Redesigning an antibody Fv against a Bacteriovoracales carrier domain

The antibody covers a strongly acidic surface on a carrier domain-containing protein from Bacteriovoracales. The patch spans two helical stretches, the target's N-terminus and a short loop, with a few hydrophobic side chains among the carboxylates.

Target: MASEKEVKDLISEITGIESEKISNDQEFKSDLQMDSIAIADLISSLEEDFEIVIEQEKAMEIKTVAQLLEHIS

Starting antibody: VH: EVQLQQSGADLVKPGASVKLSCTASGFTSNNYFIHWVKQRPEQGLEWIGRINTGSGGTKYDPKFQGKATITTDTSSNTAYLQLSSLTSEDTAVYYCASLRPLSGLGLAYWGQGTSVTVSS VL: DIQMTQSPASLSASVGETVTITCRASGNIGFRLAWYQQKQGKSPQLLVYSVSNLADGVPSRFSGSGSGTQYSLKINSLQPEDFGSYYCQHPRGGAMTFGGGTKLEIK

This is the structural model for those sequences.
């Protein structure tokens, strides 16, 4: 399974926020300042890099880093 | 555990085609990727391409466009690499490989390799 | 199009020595780097993923490090089973780019 560190590295790549400063309770939109395009890039990267497929409707329900990590665990 | 079993060695003539197989076991989902890697004698590793076994979607290194065709048969958990218009440059060992299920950025499982020798 | 340059191409060392193999990327690759070991006549085996994470069963004498464009694999206290070829690899977007390899020989 993708590690918490690897997922935070993907978020860091997209946002420019250092991986070490990303916490699990942060919301993608309000805390990490990700718009819908950035969130779609994250979901696409999970499939392309980790071979994890998240269906579009499920992806819309994921709001926090912790929720994403629980889904892919 | 995941295991990848490849087809046996082939000796083929220039201009012919060959189709190599890679049969997977131990995956808990039908939605995994199989990568193909070429290694010429005494040379390094070259990525050819990969297939998403769930969707059938493929991606290729540009230098293998037109040379390689990757397909899958999900009913038998087998991926195929077809090489066309063979030349001596295609003489190599061909590996299939995959990530660990739901894993990070690394090819954790490798088949044993299939030797293809193109000889007149 | 990221290119990976590995150095040295070959290296001779004795059991018990510490060696470092280097991989340079033509652009910033961040965490997207893995290392593989290939013994003569065998399939490659994953050693390190995401720069510094050891794959399952890999001894702690192996370590990966680096950032930006410069990455290293360090092998402390070489053992007889460590001789073989080593490859770095950059994965992005489902595609993979291998370095040219480093052949590690005894003595």
């Amino acid at each position: 399974m993708a590690s918490e560190k690897e997922v935070k590295d993907l978020i860091s790549e997209i946002t420019g926020i250092e991986s070490e400063k990303i916490s699990n309770d942060q919301e993608f939109k309000s805390d990490l300042q990700m718009d819908s395009i950035a969130i779609a890039d994250l979901i696409s990267s999970l499939e392309e890099d980790f071979e994890i497929v998240i269906e579009q409707e499920k992806a819309m329900e994921i709001k926090t880093v912790a929720q994403l990590l629980e889904h892919i665990s | 555990e995941v295991q990848l079993q490849q087809s046996g060695a082939d000796l083929v003539k220039p201009g012919a085609s060959v189709k190599l197989s890679c049969t997977a076991s131990g995956f808990t989902s039908n939605n995994y990727f199989i990568h193909w890697v070429k290694q010429r004698p005494e040379q390094g590793l070259e990525w050819i391409g990969r297939i998403n076994t769930g969707s059938g979607g493929t991606k290729y290194d540009p230098k293998f466009q037109g040379k390689a065709t990757i397909t899958t048969d999900t009913s038998s958990n087998t991926a195929y690499l077809q090489l066309s218009s063979l030349t001596s440059e295609d003489t190599a060992v061909y590996y299939c490989a995959s990530l660990r299920p739901l894993s990070g950025l690394g090819l954790a499982y490798w088949g044993q390799g299939t030797s293809v020798t193109v000889s007149s | 199009d990221i290119q990976m340059t590995q150095s040295p191409a070959s290296l001779s060392a004795s059991v018990g020595e510490t060696v470092t193999i280097t991989c340079r990327a033509s652009g910033n690759i961040g965490f997207r780097l893995a290392w593989y070991q290939q013994k003569q006549g065998k399939s490659p085996q994953l050693l390190v993923y995401s720069v510094s994470n050891l794959a399952d069963g890999v001894p702690s004498r192996f370590s990966g490090s680096g950032s930006g464009t410069q990455y290293s694999l360090k092998i402390n206290s070489l053992q007889p089973e460590d001789f073989g070829s080593y490859y770095c690899q950059h994965p992005r977007g489902g595609a993979m780019t291998f370095g040219g390899g480093t052949k590690l020989e005894i003595k």

All structures and binding effects here are computed, and none has been tested experimentally. Numbering is sequential along each chain. Antibody residues are marked heavy or light, and all others belong to the target. Each design modifies the best design so far and is compared with it.

Design 1. Heavy L105I + light G93N is predicted to bind worse. In the starting model, heavy Leu105 in CDR-H3 rests against Asp49 and Phe50, and the light Gly93 backbone in CDR-L3 hydrogen-bonds to Asp49. Isoleucine branches closer to the backbone and may fit less well, but the variant's placement is too uncertain to tell.

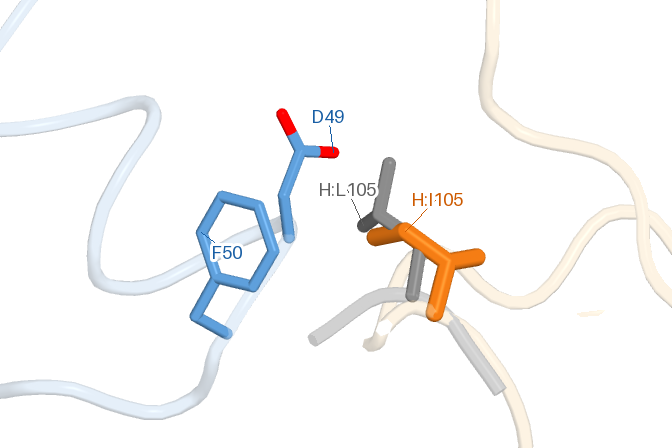
Heavy L105I near Asp49 and Phe50, with the old side chain gray, the new one orange and target residues blue. Each close-up shows one of several predicted models, with close polar atoms joined by dashes; a bond that most other predictions lack is treated as absent in the text.

Design 2. Heavy S103L + light S50R + light G93K ranks worse. Light Ser50 in CDR-L2 hydrogen-bonds to Glu6, while heavy Ser103 only grazes Met1. Positive charge looks suitable for an acidic surface, yet all three swaps add bulk, and no reliable binding geometry emerges.

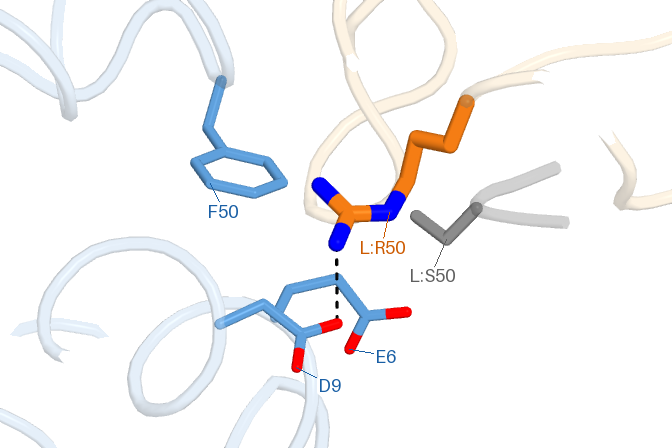
Light S50R near Glu6, Asp9 and Phe50.

Design 3. Heavy S103D + heavy G104K + light F31L gives a predicted loss. Light Phe31 in CDR-L1 lies against Asp9 and Leu10, and heavy Gly104 brushes Met1, Glu6, Asp49 and Phe50. Lysine may crowd that space and leucine gives up a flat ring, though the model cannot place this variant with confidence.

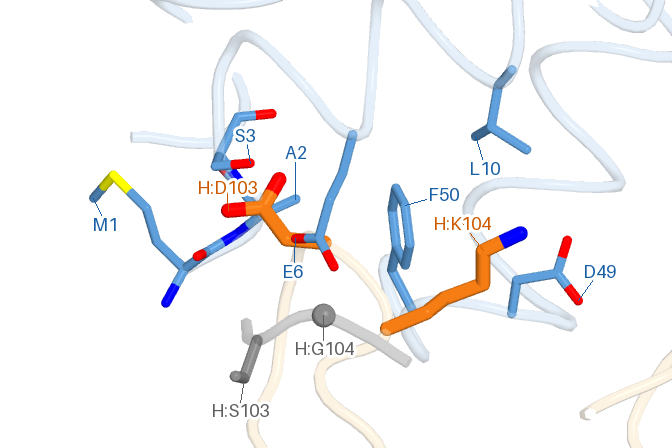
Heavy G104K + heavy S103D overlaid on the earlier pose, near Met1, Glu6, Asp49 and Phe50.

Design 4. With heavy Y32R + heavy N52K + light Y49S, predicted affinity falls. Heavy Tyr32 has no lasting target contact, but heavy Asn52 in CDR-H2 hydrogen-bonds to Glu47, and light Tyr49, a framework residue, leans on Glu6. Disturbing those contacts may outweigh the added charge, although the new arrangement is unresolved.

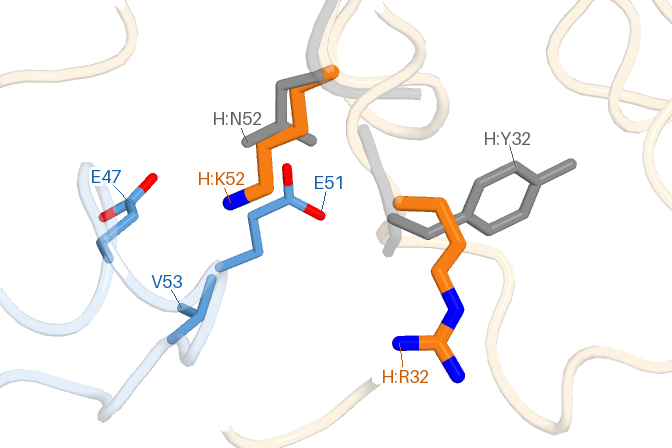
Heavy N52K + heavy Y32R overlaid on the earlier pose, near Glu47, Glu51 and Val53.

Design 5. Heavy F33S + heavy L99A + heavy L102V ranks far worse. Heavy Phe33 in CDR-H1 covers Glu51, heavy Leu99 meets Phe50 and Glu51, and heavy Leu102 holds Met1 through packing and a backbone hydrogen bond. Shrinking all three plausibly strips away too much nonpolar surface, and the model finds no dependable fit.

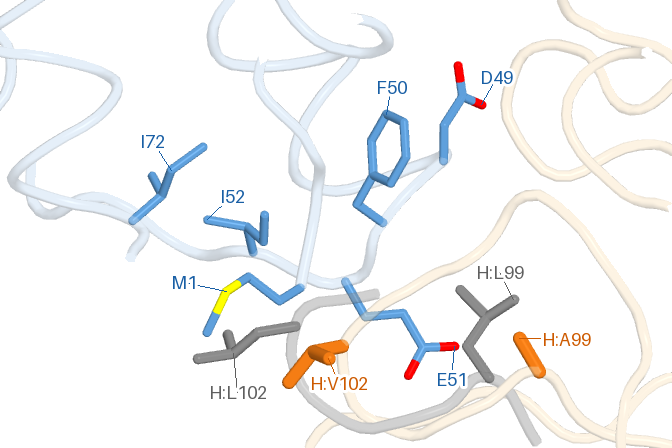
Heavy L102V + heavy L99A near Met1, Phe50 and Glu51.

Design 6. Heavy L99P + light F31I is predicted to bind worse. Proline constrains the CDR-H3 backbone where leucine meets Phe50 and Glu51, and isoleucine replaces the ring over Asp9 and Leu10. Either could be costly, and the variant's own contacts remain uncertain.

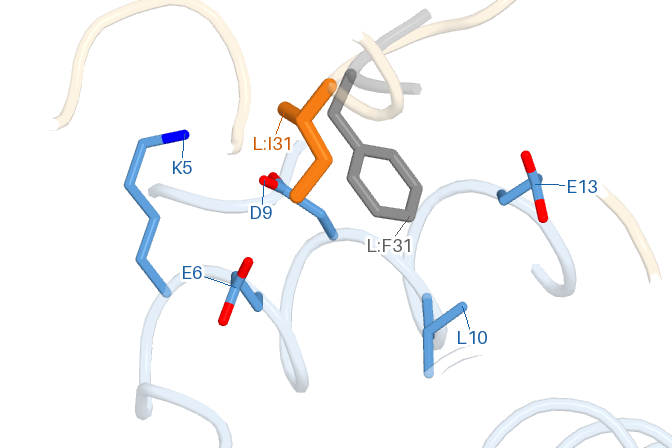
Light F31I overlaid on the earlier pose, near Asp9, Leu10 and Glu13.

Design 7. Heavy F33W + light P91K + light G93N brings a predicted gain. Heavy Trp33 extends the old Glu51 contact to Glu47 and Val53. Where proline made no stable contact, light Lys91 forms a salt bridge with Glu51, lies against Asp49 and hydrogen-bonds to its backbone. Light Asn93 retains the backbone bond to Asp49, and heavy Arg50 gains a salt bridge to Glu51. A broader ring and a well-placed charge probably help, though their shares cannot be separated. All three swaps are carried forward.

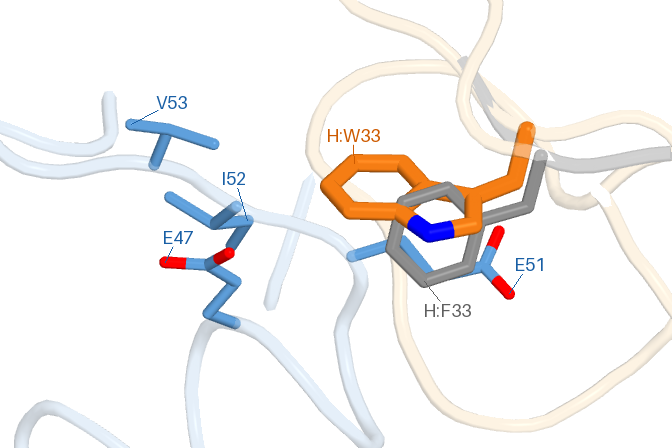
Heavy F33W near Glu47, Glu51 and Val53.

Design 8. The modelled interface deteriorates with heavy R50L + heavy L99F + light R92H. Heavy Arg50 pairs with Glu48 and Glu51, and light Arg92 with Glu13. Leucine and a mostly neutral histidine are poor substitutes in salt bridges, and phenylalanine may crowd Phe50 and Glu51. These are inferences, since the variant has no trustworthy placement.

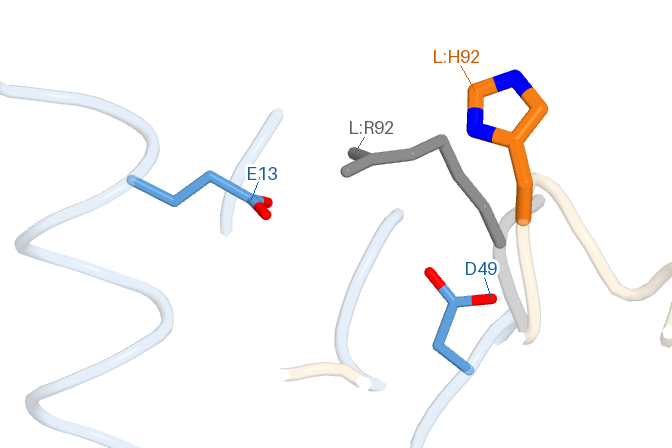
Light R92H overlaid on the earlier pose, near Glu13 and Asp49.

Design 9. Heavy G104A + light K91T + light G94S produces a large predicted loss. Threonine cannot reproduce the light Lys91 salt bridge to Glu51. The other swaps add side chains close to the target, including at light Gly94, whose backbone bonds to Glu48 and Asp49. Lost charge and crowding may both matter, but the geometry is unclear.

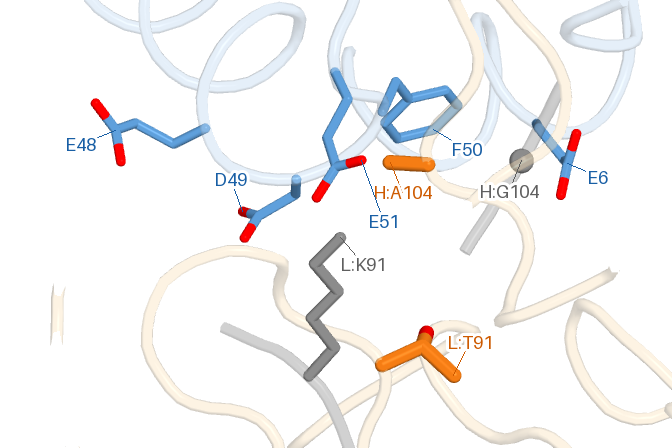
Heavy G104A + light K91T overlaid on the earlier pose, near Asp49, Phe50 and Glu51.

Design 10. Heavy L102I + light F31Y ranks worse. Heavy position 102 touches the target only lightly before and after. Light Tyr31 keeps phenylalanine's contacts with Asp9, Leu10 and Phe50 but loses Glu13, and heavy Arg50 loses its hydrogen bond to the Glu48 backbone. Even an added hydroxyl may unsettle the ring's fit.

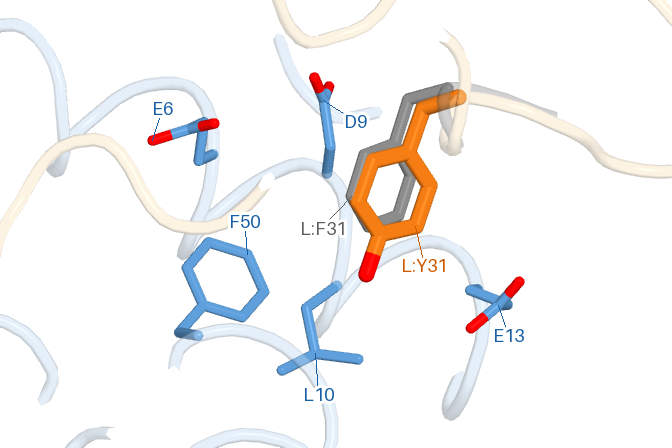
Light F31Y near Asp9, Leu10, Glu13 and Phe50.

Design 11. Predicted affinity falls with heavy L102I + light F31A + light N93F. Light Ala31 still touches Asp9 and makes a backbone hydrogen bond to Glu13, but no longer reaches Leu10 or Phe50. The light Arg92 salt bridge to Glu13 disappears, while light Phe93 preserves the backbone bond to Asp49. Lost hydrophobic packing is a plausible cause, though heavy Ile102, again marginal to the interface, could contribute here and in design 10.

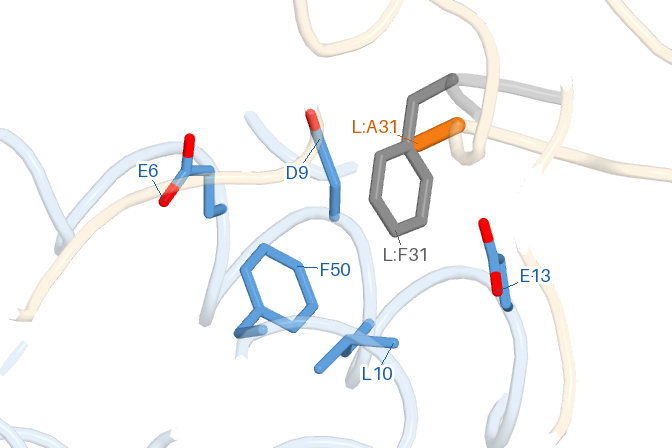
Light F31A near Asp9, Leu10, Glu13 and Phe50.

Design 12. Light R92F + light G94Q is predicted to bind far worse. Phenylalanine removes the charge paired with Glu13. Glutamine may distort CDR-L3 where glycine's backbone meets Glu48 and Asp49, although the model does not settle on a complex.

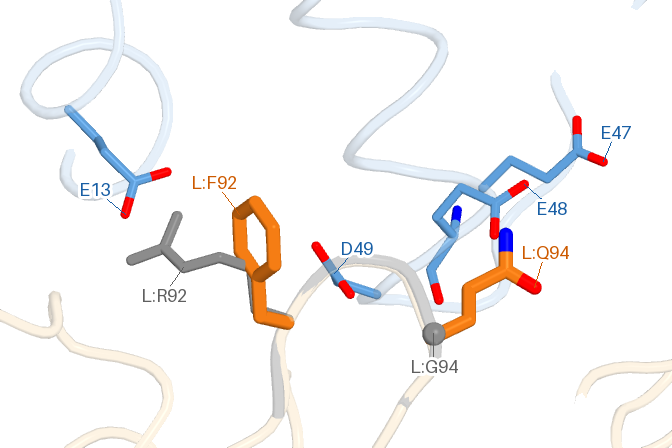
Light G94Q + light R92F overlaid on the earlier pose, near Glu13, Glu48 and Asp49.

Design 13. Heavy N52Y + light R92K ranks better. Heavy Asn52 no longer has a persistent contact at this stage, and tyrosine just reaches Val53. Light Lys92 gives up the Glu13 salt bridge and only skims Asp49. Heavy Arg50 loses its Glu51 salt bridge, and both it and light Gly94 lose hydrogen bonds to the Glu48 backbone. The contacts do not explain the gain. Both swaps are kept.

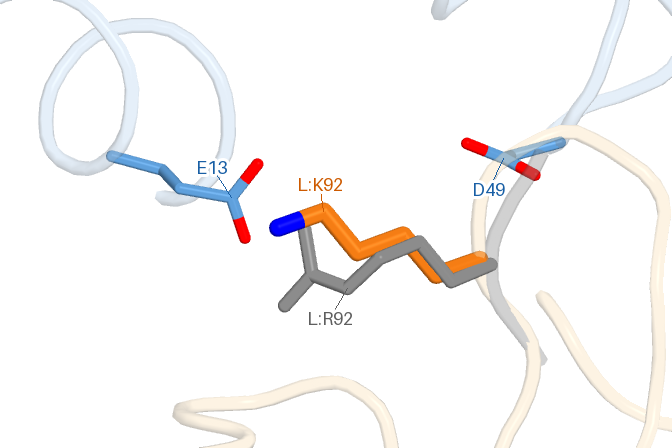
Light R92K near Glu13 and Asp49.

Design 14. With heavy G104H + light K92R, predicted affinity drops sharply. Arginine, replacing the lysine beside Asp49, was accommodated in earlier designs. Suspicion therefore falls on histidine, which adds a ring where heavy Gly104 passes close to Ala2 and Glu6. No convincing complex is available to check this.

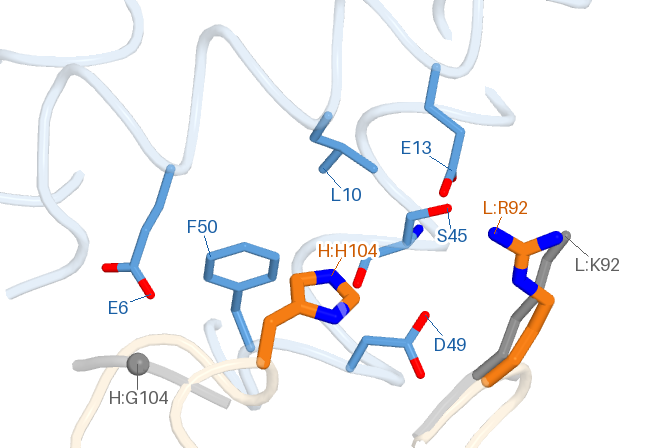
Heavy G104H + light K92R overlaid on the earlier pose, near Glu6, Glu13, Asp49 and Phe50.

Design 15. Heavy R100N + heavy A108S + light N53S is predicted to bind better. Neither CDR-H3 position engages the target steadily, before or after. Light position 53 trades a faint contact with Glu6 for one with Lys5, and heavy Pro101 takes over from heavy Leu102 against Ile52. The loop may settle differently, but the cause is unclear. These swaps are retained.

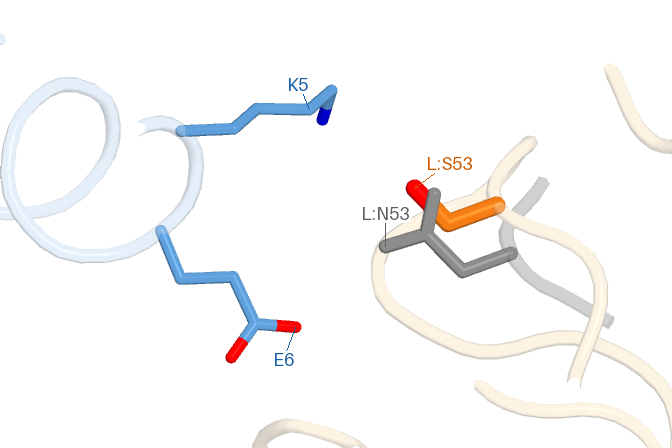
Light N53S near Lys5 and Glu6.

Design 16. The modelled interface improves with heavy S55N + heavy S103E. Heavy position 55 in CDR-H2 stays out of regular contact, and heavy Glu103 loses serine's glancing touch on Glu6. Light Ser50 also stops packing against Glu6. Nothing in these contacts accounts for the improvement. Both swaps go forward.

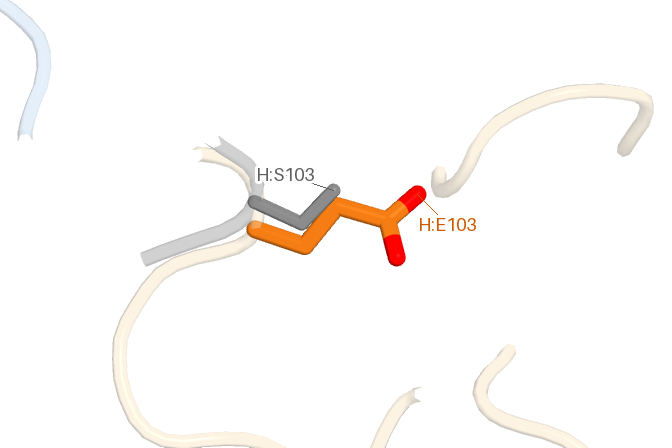
Heavy S103E, with no target residue close enough to be drawn.

Design 17. Heavy L105H + light F31E ranks far worse. Heavy Leu105 and light Phe31 both touch Phe50, and both become polar. Glutamate also brings negative charge toward Asp9 and Glu13. Repulsion and lost hydrophobic contact are likely explanations, though the variant's position is in doubt.

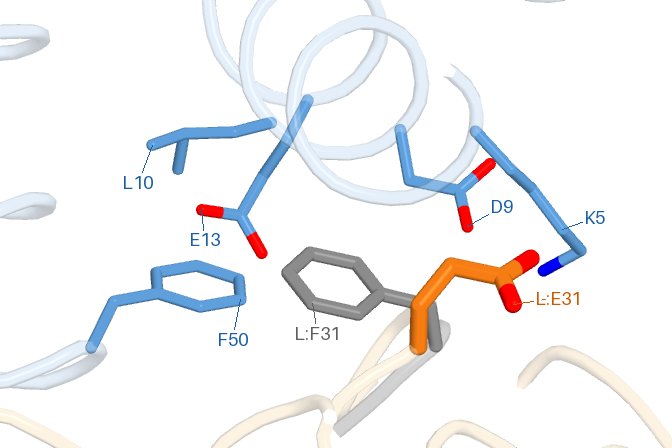
Light F31E overlaid on the earlier pose, near Asp9, Leu10, Glu13 and Phe50.

Design 16 is the best overall. It ranks far better than the start and has a confidently modelled interface. It carries heavy F33W + N52Y + S55N + R100N + S103E + A108S and light N53S + P91K + R92K + G93N.

Final antibody: VH: EVQLQQSGADLVKPGASVKLSCTASGFTSNNYWIHWVKQRPEQGLEWIGRIYTGNGGTKYDPKFQGKATITTDTSSNTAYLQLSSLTSEDTAVYYCASLNPLEGLGLSYWGQGTSVTVSS VL: DIQMTQSPASLSASVGETVTITCRASGNIGFRLAWYQQKQGKSPQLLVYSVSSLADGVPSRFSGSGSGTQYSLKINSLQPEDFGSYYCQHKKNGAMTFGGGTKLEIK

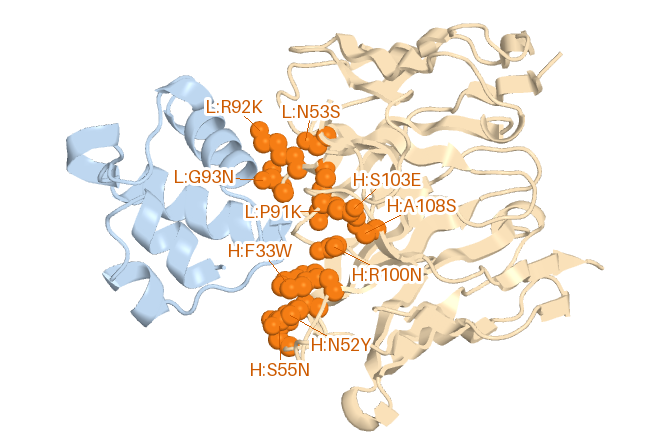
The final complex, with the target pale blue, the antibody pale orange and side chains that differ from the start as orange spheres.

For this target, the predictions favor nonpolar packing combined with precisely placed positive charge. Heavy Trp33 supplies a broad ring over Glu47, Glu51 and Val53, and light Phe31 another over Asp9, Leu10, Glu13 and Phe50. Heavy Leu99, Pro101, Leu102 and Leu105 provide aliphatic contact with Met1 and the stretch from Asp49 to Ile52. Light Lys91 pairs with Glu51, which also hydrogen-bonds to heavy His35, and light Arg32 pairs with Glu13 and Asp49. Light Tyr49 and Ser50 offer a ring and a hydroxyl to Glu6.

The predictions also favor glycine at heavy 104 and light 94, whose backbones bond to Glu6 and Asp49. They argue against replacing light Phe31, shrinking the heavy-chain packing residues or adding positive charge indiscriminately. Because every design combines swaps, each single-position preference remains an inference.